User: The target is a four helix bundle protein from Cyclobacteriaceae. Its site is largely helical and mixes nonpolar side chains with serines and charged residues, so a binder must cover greasy surface without stranding polar groups away from water. The binder is a nanobody.

Target: MKNIIVEKTFEFSIKILDSYFYLQSKHHYKLAEQIVKSGTSIGANVVEAQVAQSLKDFISKLEIASKEARETDYWLSLFDREELLQPFEGYCFLKSEIGEIIKILNSIIISFKRKLKTH

Starting nanobody: EVQLLESGGGEVQPGGSLRLSCAASGFALDIYSMSWYRQAPGKQREWVSYIFDTGRTFYAESVKGRFTISRDNAKNTLYLQMSSLRAEDTAVYYCATLVDPEDPQNYRLTPRYWGQGTLVTVKP

The predicted pose of the binder on its target:
């Protein structure tokens, strides 16, 4: 069974890999490494949260995913240039989806932090 | 005892509307994030919509603009308003909570408590 954030971050990571190869094909190797590292780390931290050993660890992993998502959003905004990601067919999807991922992660984190306070 | 009971399913023509209800007992549903999932014959159970305890909502792409999740805290009931129904919406619909209300240390991203489901059939 898949859930909302695992599914979205996995689909996002696949398209981030496509953007990485696109930028490499345009010889932007160092820029490609920046976005692929932050962009795929989002889903990796979400998956790690699923096996967290404590509520504190669970929240911590999702907060790391949120930080990586905000960094990725920054790179995507910076790469909105003709010589970078503007012509990439997946760019509009990445820019829209990163915003959704950030909102979902924040909603989950807030929800679980509120549960701590009710105990 | 924590329980979730779905109702409101039935047969409907394409383009029709239904409102599903999920009565929660044993906990106050406004404290927890709630969701609707569905399972079509032969397919995996998939998420449809979430409503977080903050009130923020999210929808699967396949139902955006057609389905609305809501809750009535006074009745302790979750709703899914479905409109513009299509044949591919035929499924058993389940309400679920993201966290087990009897075990608040259950911090999984996959729902643990489910209702029995209510069948929605959209005729071809």

How should I read the comparisons?

Advisor: Every structure and binding outcome here is computed, not measured. Each candidate is compared with its parent, the best design so far. Numbering runs sequentially along each chain, without an antibody scheme, and mutations are always in the binder.

User: Does the candidate with D53Y and P104L outperform the starting design at binding?

Advisor: No, it is predicted to underperform. In the parent, D53 in CDR2 rests against target S111, while P104 in CDR3 grazes target H119. The candidate has no reliable modelled placement, and the two effects cannot be separated.

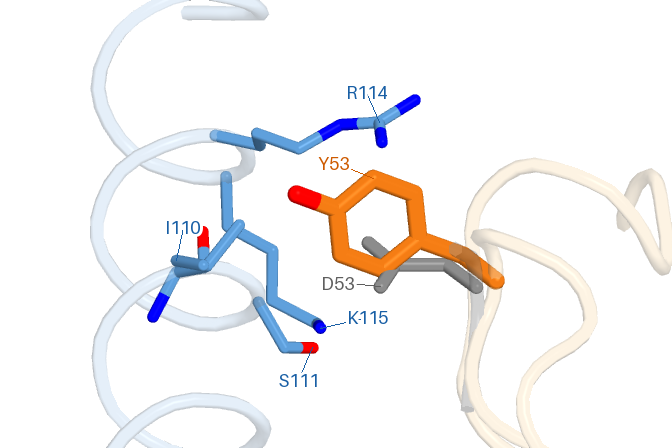
D53Y, overlaid on the parent's pose near target S111, R114 and K115, with the old side chain gray, the new one orange and target residues blue. Each close-up shows one of several predicted models, with close polar atoms joined by dashes; the description keeps to bonds found in a majority of the models.

User: Would D53A alone tighten or loosen the grip?

Advisor: Loosen it, by prediction. Alanine removes the carboxylate beside target S111, near the basic R114 and K115. An acid plausibly suits those surroundings, though the new contacts are too uncertain to describe.

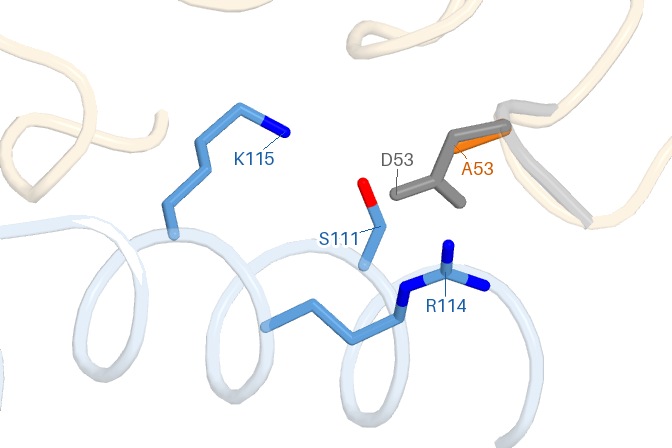
D53A, overlaid on the parent's pose beside target S111, R114 and K115.

User: Following F52W, how does the binder compare with the parent?

Advisor: It is predicted to bind worse. F52 in CDR2 lies against target S107 and I108. The larger indole may fit poorly against that helix, but there is no dependable pose to confirm it.

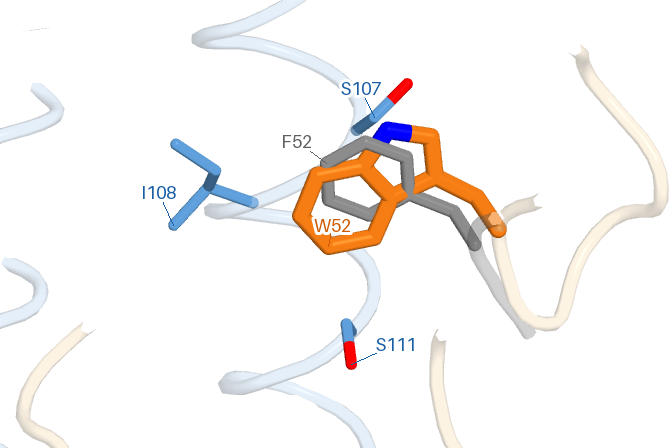
F52W beside target S107, I108 and S111.

User: Does F52M outperform the parent?

Advisor: No, its computed binding is weaker, and its placement is also uncertain. Methionine stays nonpolar but replaces a flat ring with a flexible chain, suggesting that shape matters against target S107 and I108. The starting design remains the parent.

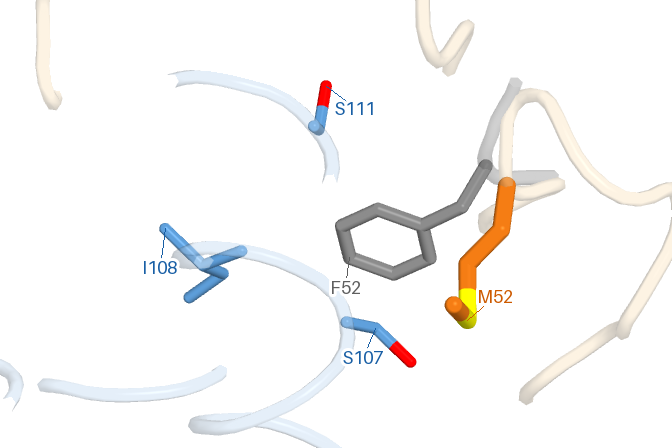
F52M, overlaid on the parent's pose near target S107, I108 and S111.

User: Would T54N tighten or loosen the hold?

Advisor: Tighten it greatly, in the prediction, making this the new parent. In CDR2, threonine brushes target I110 and R114, whereas asparagine brushes S107, which explains little. Elsewhere, binder L98 gains contact with target I108 and F112, binder V99 meets target S111, and binder R56 no longer sits close to the like-charged target K103. The benefit may come from this wider resettling.

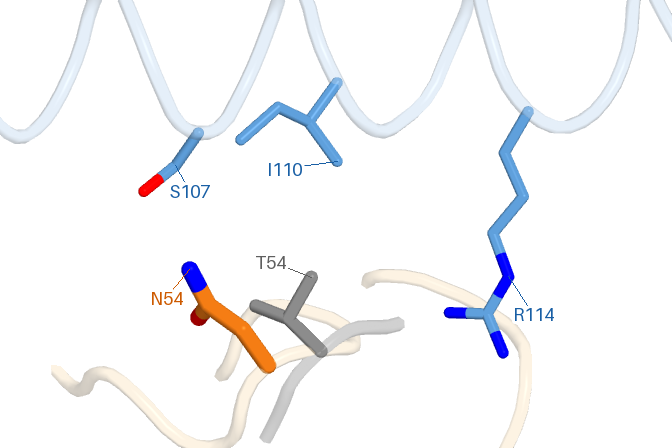
T54N with target S107, I110 and R114.

User: After Y107N, how does binding compare?

Advisor: It is predicted to be far worse. Y107 in CDR3 hydrogen bonds to the backbone of target A52 and S54 and covers target L55, F58 and F112. Asparagine only skims L55 and F112, and binder L98 loses target I108. Uncovering this nonpolar patch probably costs more than the contacts gained elsewhere repay.

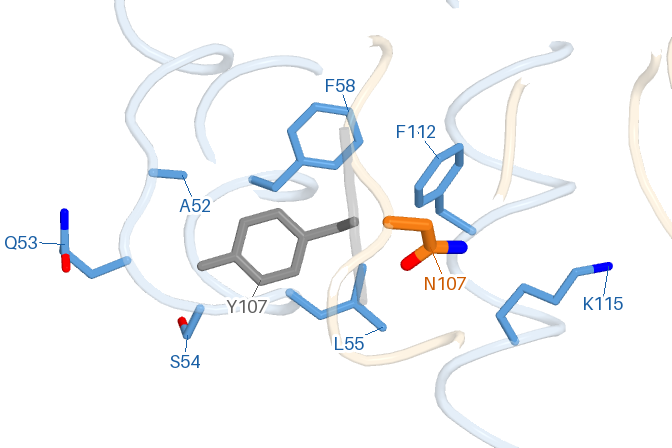
Y107N facing target A52, S54, L55, F58 and F112.

User: Does the binder mutation F58E beat the parent?

Advisor: No, its predicted binding falls far short. The binder's F58, in CDR2, sits against target I4, K103 and I104. Glutamate could in principle pair with the lysine, but likely makes a poor neighbor for the isoleucines. No trustworthy pose emerges.

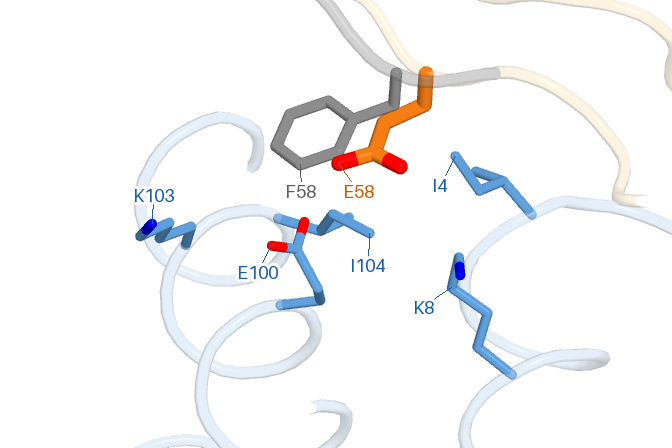
F58E near target I4, E100, K103 and I104.

User: Would V99D strengthen or weaken the grip?

Advisor: Weaken it sharply, as modelled. V99 in CDR3 touches target S111, F112 and K115. Aspartate forms a salt bridge with K115 but gives up the other two, and binder I31 and S33 lose their hydrogen bonds to the target. Stripping water from a charge near target F112 may outweigh the ion pair.

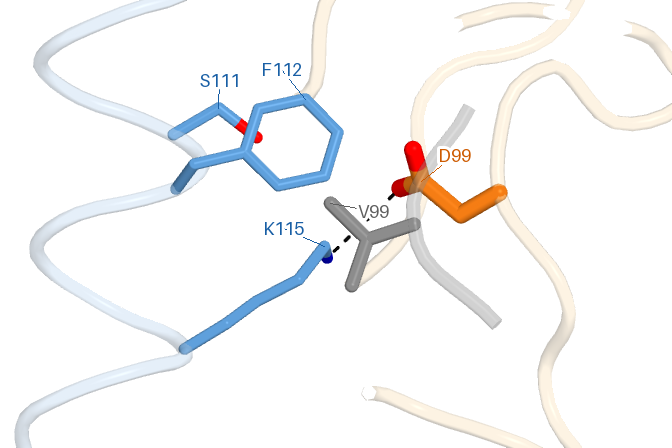
V99D among target S111, F112 and K115.

User: With Q105Y, how does the candidate compare?

Advisor: It is expected to bind worse. Q105 in CDR3 lightly touches target L55, L116 and H119, while tyrosine finds no lasting partner. The backbone hydrogen bond from binder I31 to target K115 also goes, as does binder L109's contact with target L62, so the cost may be indirect.

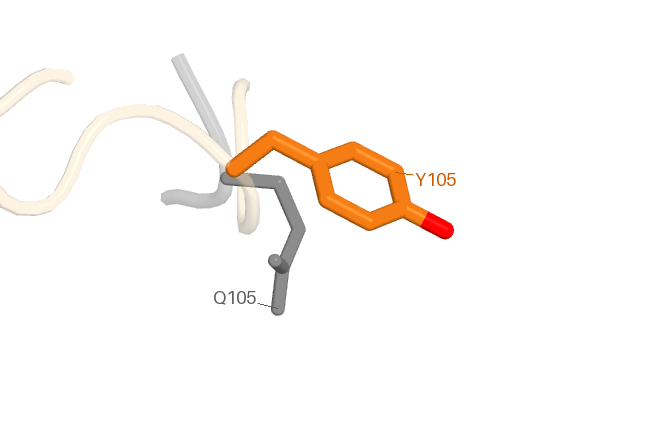
Q105Y, with the parent overlaid on the new pose and no target residue close enough to draw.

User: Do F58Y and P104Q together outperform the parent?

Advisor: No, they underperform by a wide predicted margin, with no reliable pose. F58Y adds a hydroxyl to the ring lying on target I4, K103 and I104. P104Q removes a rigid proline that now rests on target K115 and H119. Either change could be responsible.

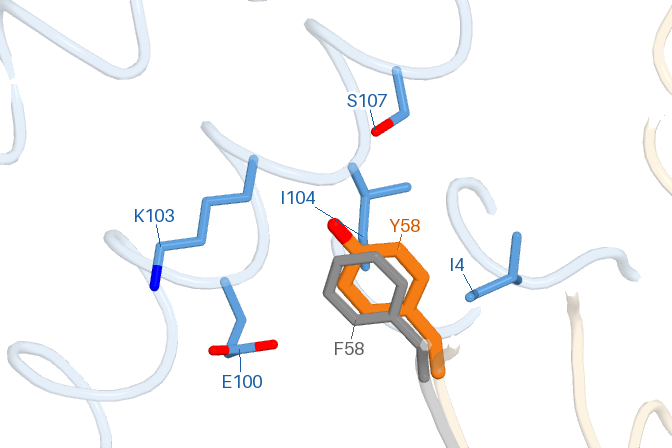
F58Y near target I4, K103, I104 and S107.

User: Would L109I tighten or loosen binding?

Advisor: Loosen it, according to the prediction. L109 in CDR3 nestles among target I5, Q50, F58, L62 and I108. Isoleucine picks up N3 but loses Q50 and L62, and binder P104 leaves target K115 and H119. Branching nearer the backbone may alter how the loop sits. The T54N design stays the parent.

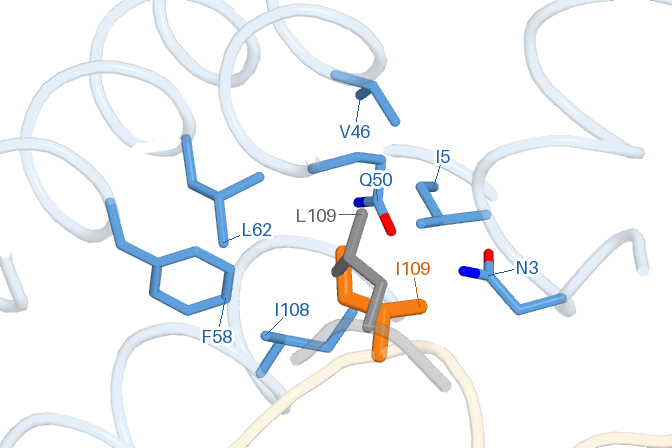
L109I among target N3, I5, Q50, F58, L62 and I108.

User: Following V99G and Y107P, how does the binder compare?

Advisor: It is predicted to bind better, and both mutations carry forward. Glycine only grazes target F112. Proline gives up tyrosine's hydrogen bonds but still covers target S54, L55 and F58. Binder Y50 gains a hydrogen bond to target N3 and binder D53 a salt bridge to target K115, while binder W47 loses target E7 and K8. Glycine frees the backbone and proline restricts it, so CDR3 may settle differently, but neither earns the credit alone.

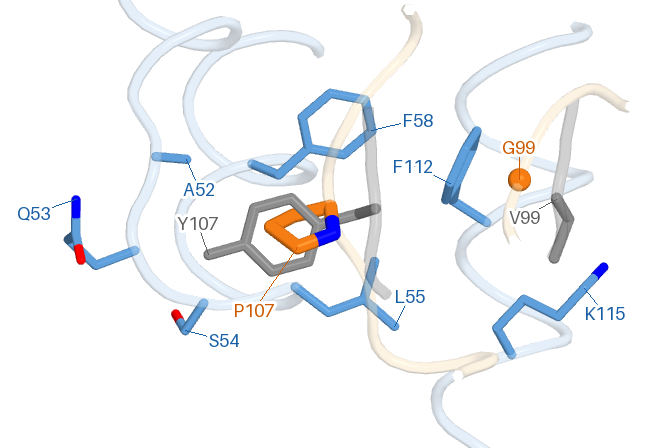
V99G and Y107P with target S54, L55, F58 and F112.

User: Does the candidate with P107Y and L109F outperform this parent?

Advisor: No, its modelled binding is far weaker. Tyrosine regains a hydrogen bond to the backbone of target A52. Phenylalanine gains target I4 and I5 but loses leucine's contacts with target F58 and F112, and binder Y50 and Q105 lose hydrogen bonds. Two added rings may crowd the loop, though their separate effects are unknown.

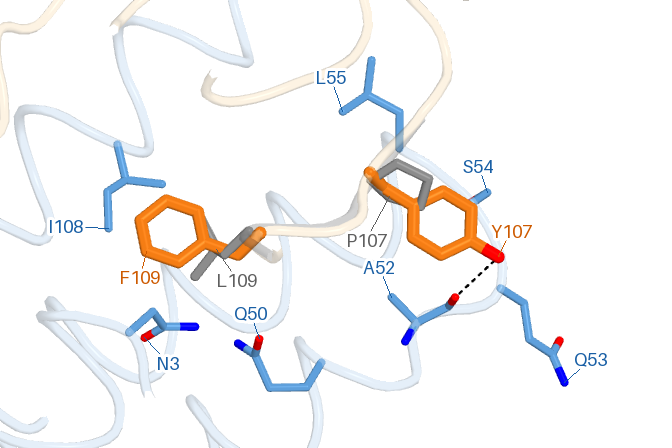
P107Y and L109F near target N3, A52, S54, L55 and I108.

User: Would I31D with S33A tighten or loosen the grip?

Advisor: Tighten it, by prediction, so this CDR1 pair joins the parent. Where isoleucine only brushes target K115, D31 makes a backbone hydrogen bond to it. Alanine drops serine's hydrogen bond to target S111, and binder D53 takes up that partner. An acid may also suit this basic stretch of the target, but neither mutation is tested alone.

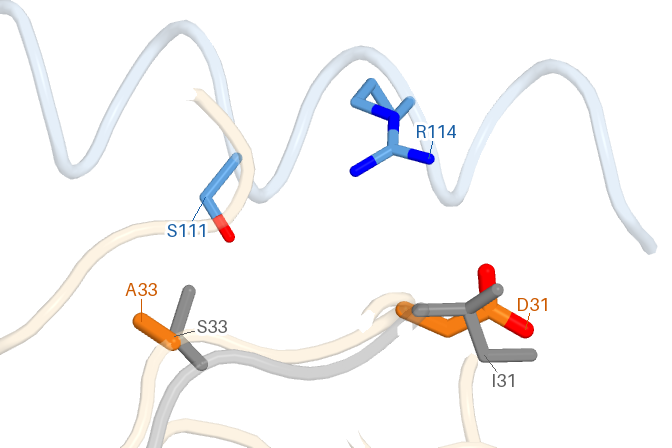
I31D and S33A with target S111 and R114.

User: After D31E and L109R, how does binding compare?

Advisor: It is computed to be worse. E31 keeps the backbone hydrogen bond to target K115. Arginine makes no stable contact, forfeiting leucine's backbone hydrogen bond to target N3 and its fit against target N3, F58 and I108. That points toward a charge being unsuited to this largely nonpolar spot, without clearing D31E.

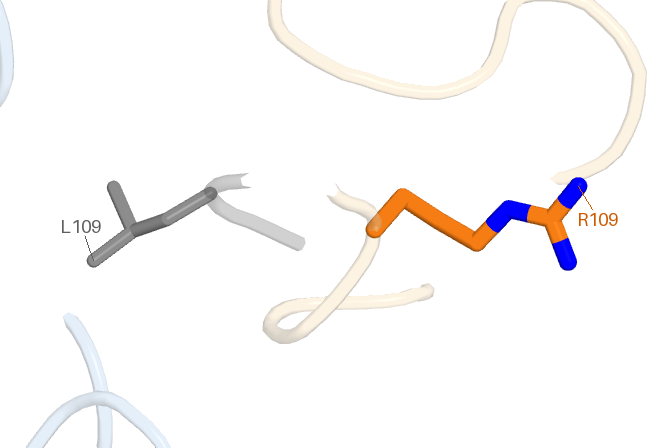
L109R, with the parent overlaid on the new pose and no target residue near enough to show.

User: Does F52V outperform the parent?

Advisor: No, it is predicted to bind much more weakly. Valine keeps the contact with target S107 but loses I108. Binder Y50 now meets target I108 and lets go of target N3 and I4. Valine is probably too short to stand in for the ring.

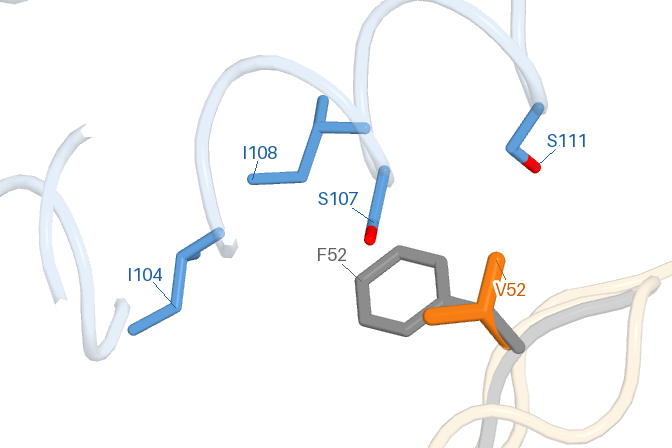
F52V beside target I104, S107, I108 and S111.

User: Which design ranks highest overall?

Advisor: The one carrying I31D, S33A, T54N, V99G and Y107P, which has a confidently modelled interface and is predicted to bind far better than the start.

Its sequence: EVQLLESGGGEVQPGGSLRLSCAASGFALDDYAMSWYRQAPGKQREWVSYIFDNGRTFYAESVKGRFTISRDNAKNTLYLQMSSLRAEDTAVYYCATLGDPEDPQNPRLTPRYWGQGTLVTVKP

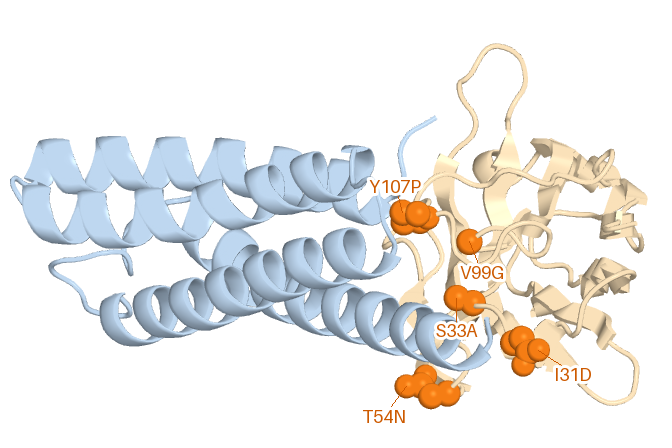
The whole final complex, with the target pale blue, the binder pale orange and side chains that differ from the start as orange spheres.

User: What does this target want from a binder?

Advisor: The predictions favor closely fitting nonpolar side chains: binder F52 on target S107 and I108, binder F58 on target K103, I104 and S107, and binder L109 on target N3, F58 and I108. Proline at binder position 107, paired with glycine at 99, covers the patch around target L55. Framework residues also contact target M1 and I4, though no candidate tests them.

Around these, the predictions favor short polar residues in the binder: D53 bonding to target S111 and R114, asparagine at 54, and D31, paired with A33, beside target K115.

They disfavor removing the acid at binder position 53, replacing the phenyl ring at 52, reshaping the leucine at 109 or putting tyrosine at 105. They also weigh heavily against trading nonpolar contact for polar or charged groups at 58, 99 or 107, even when a salt bridge results.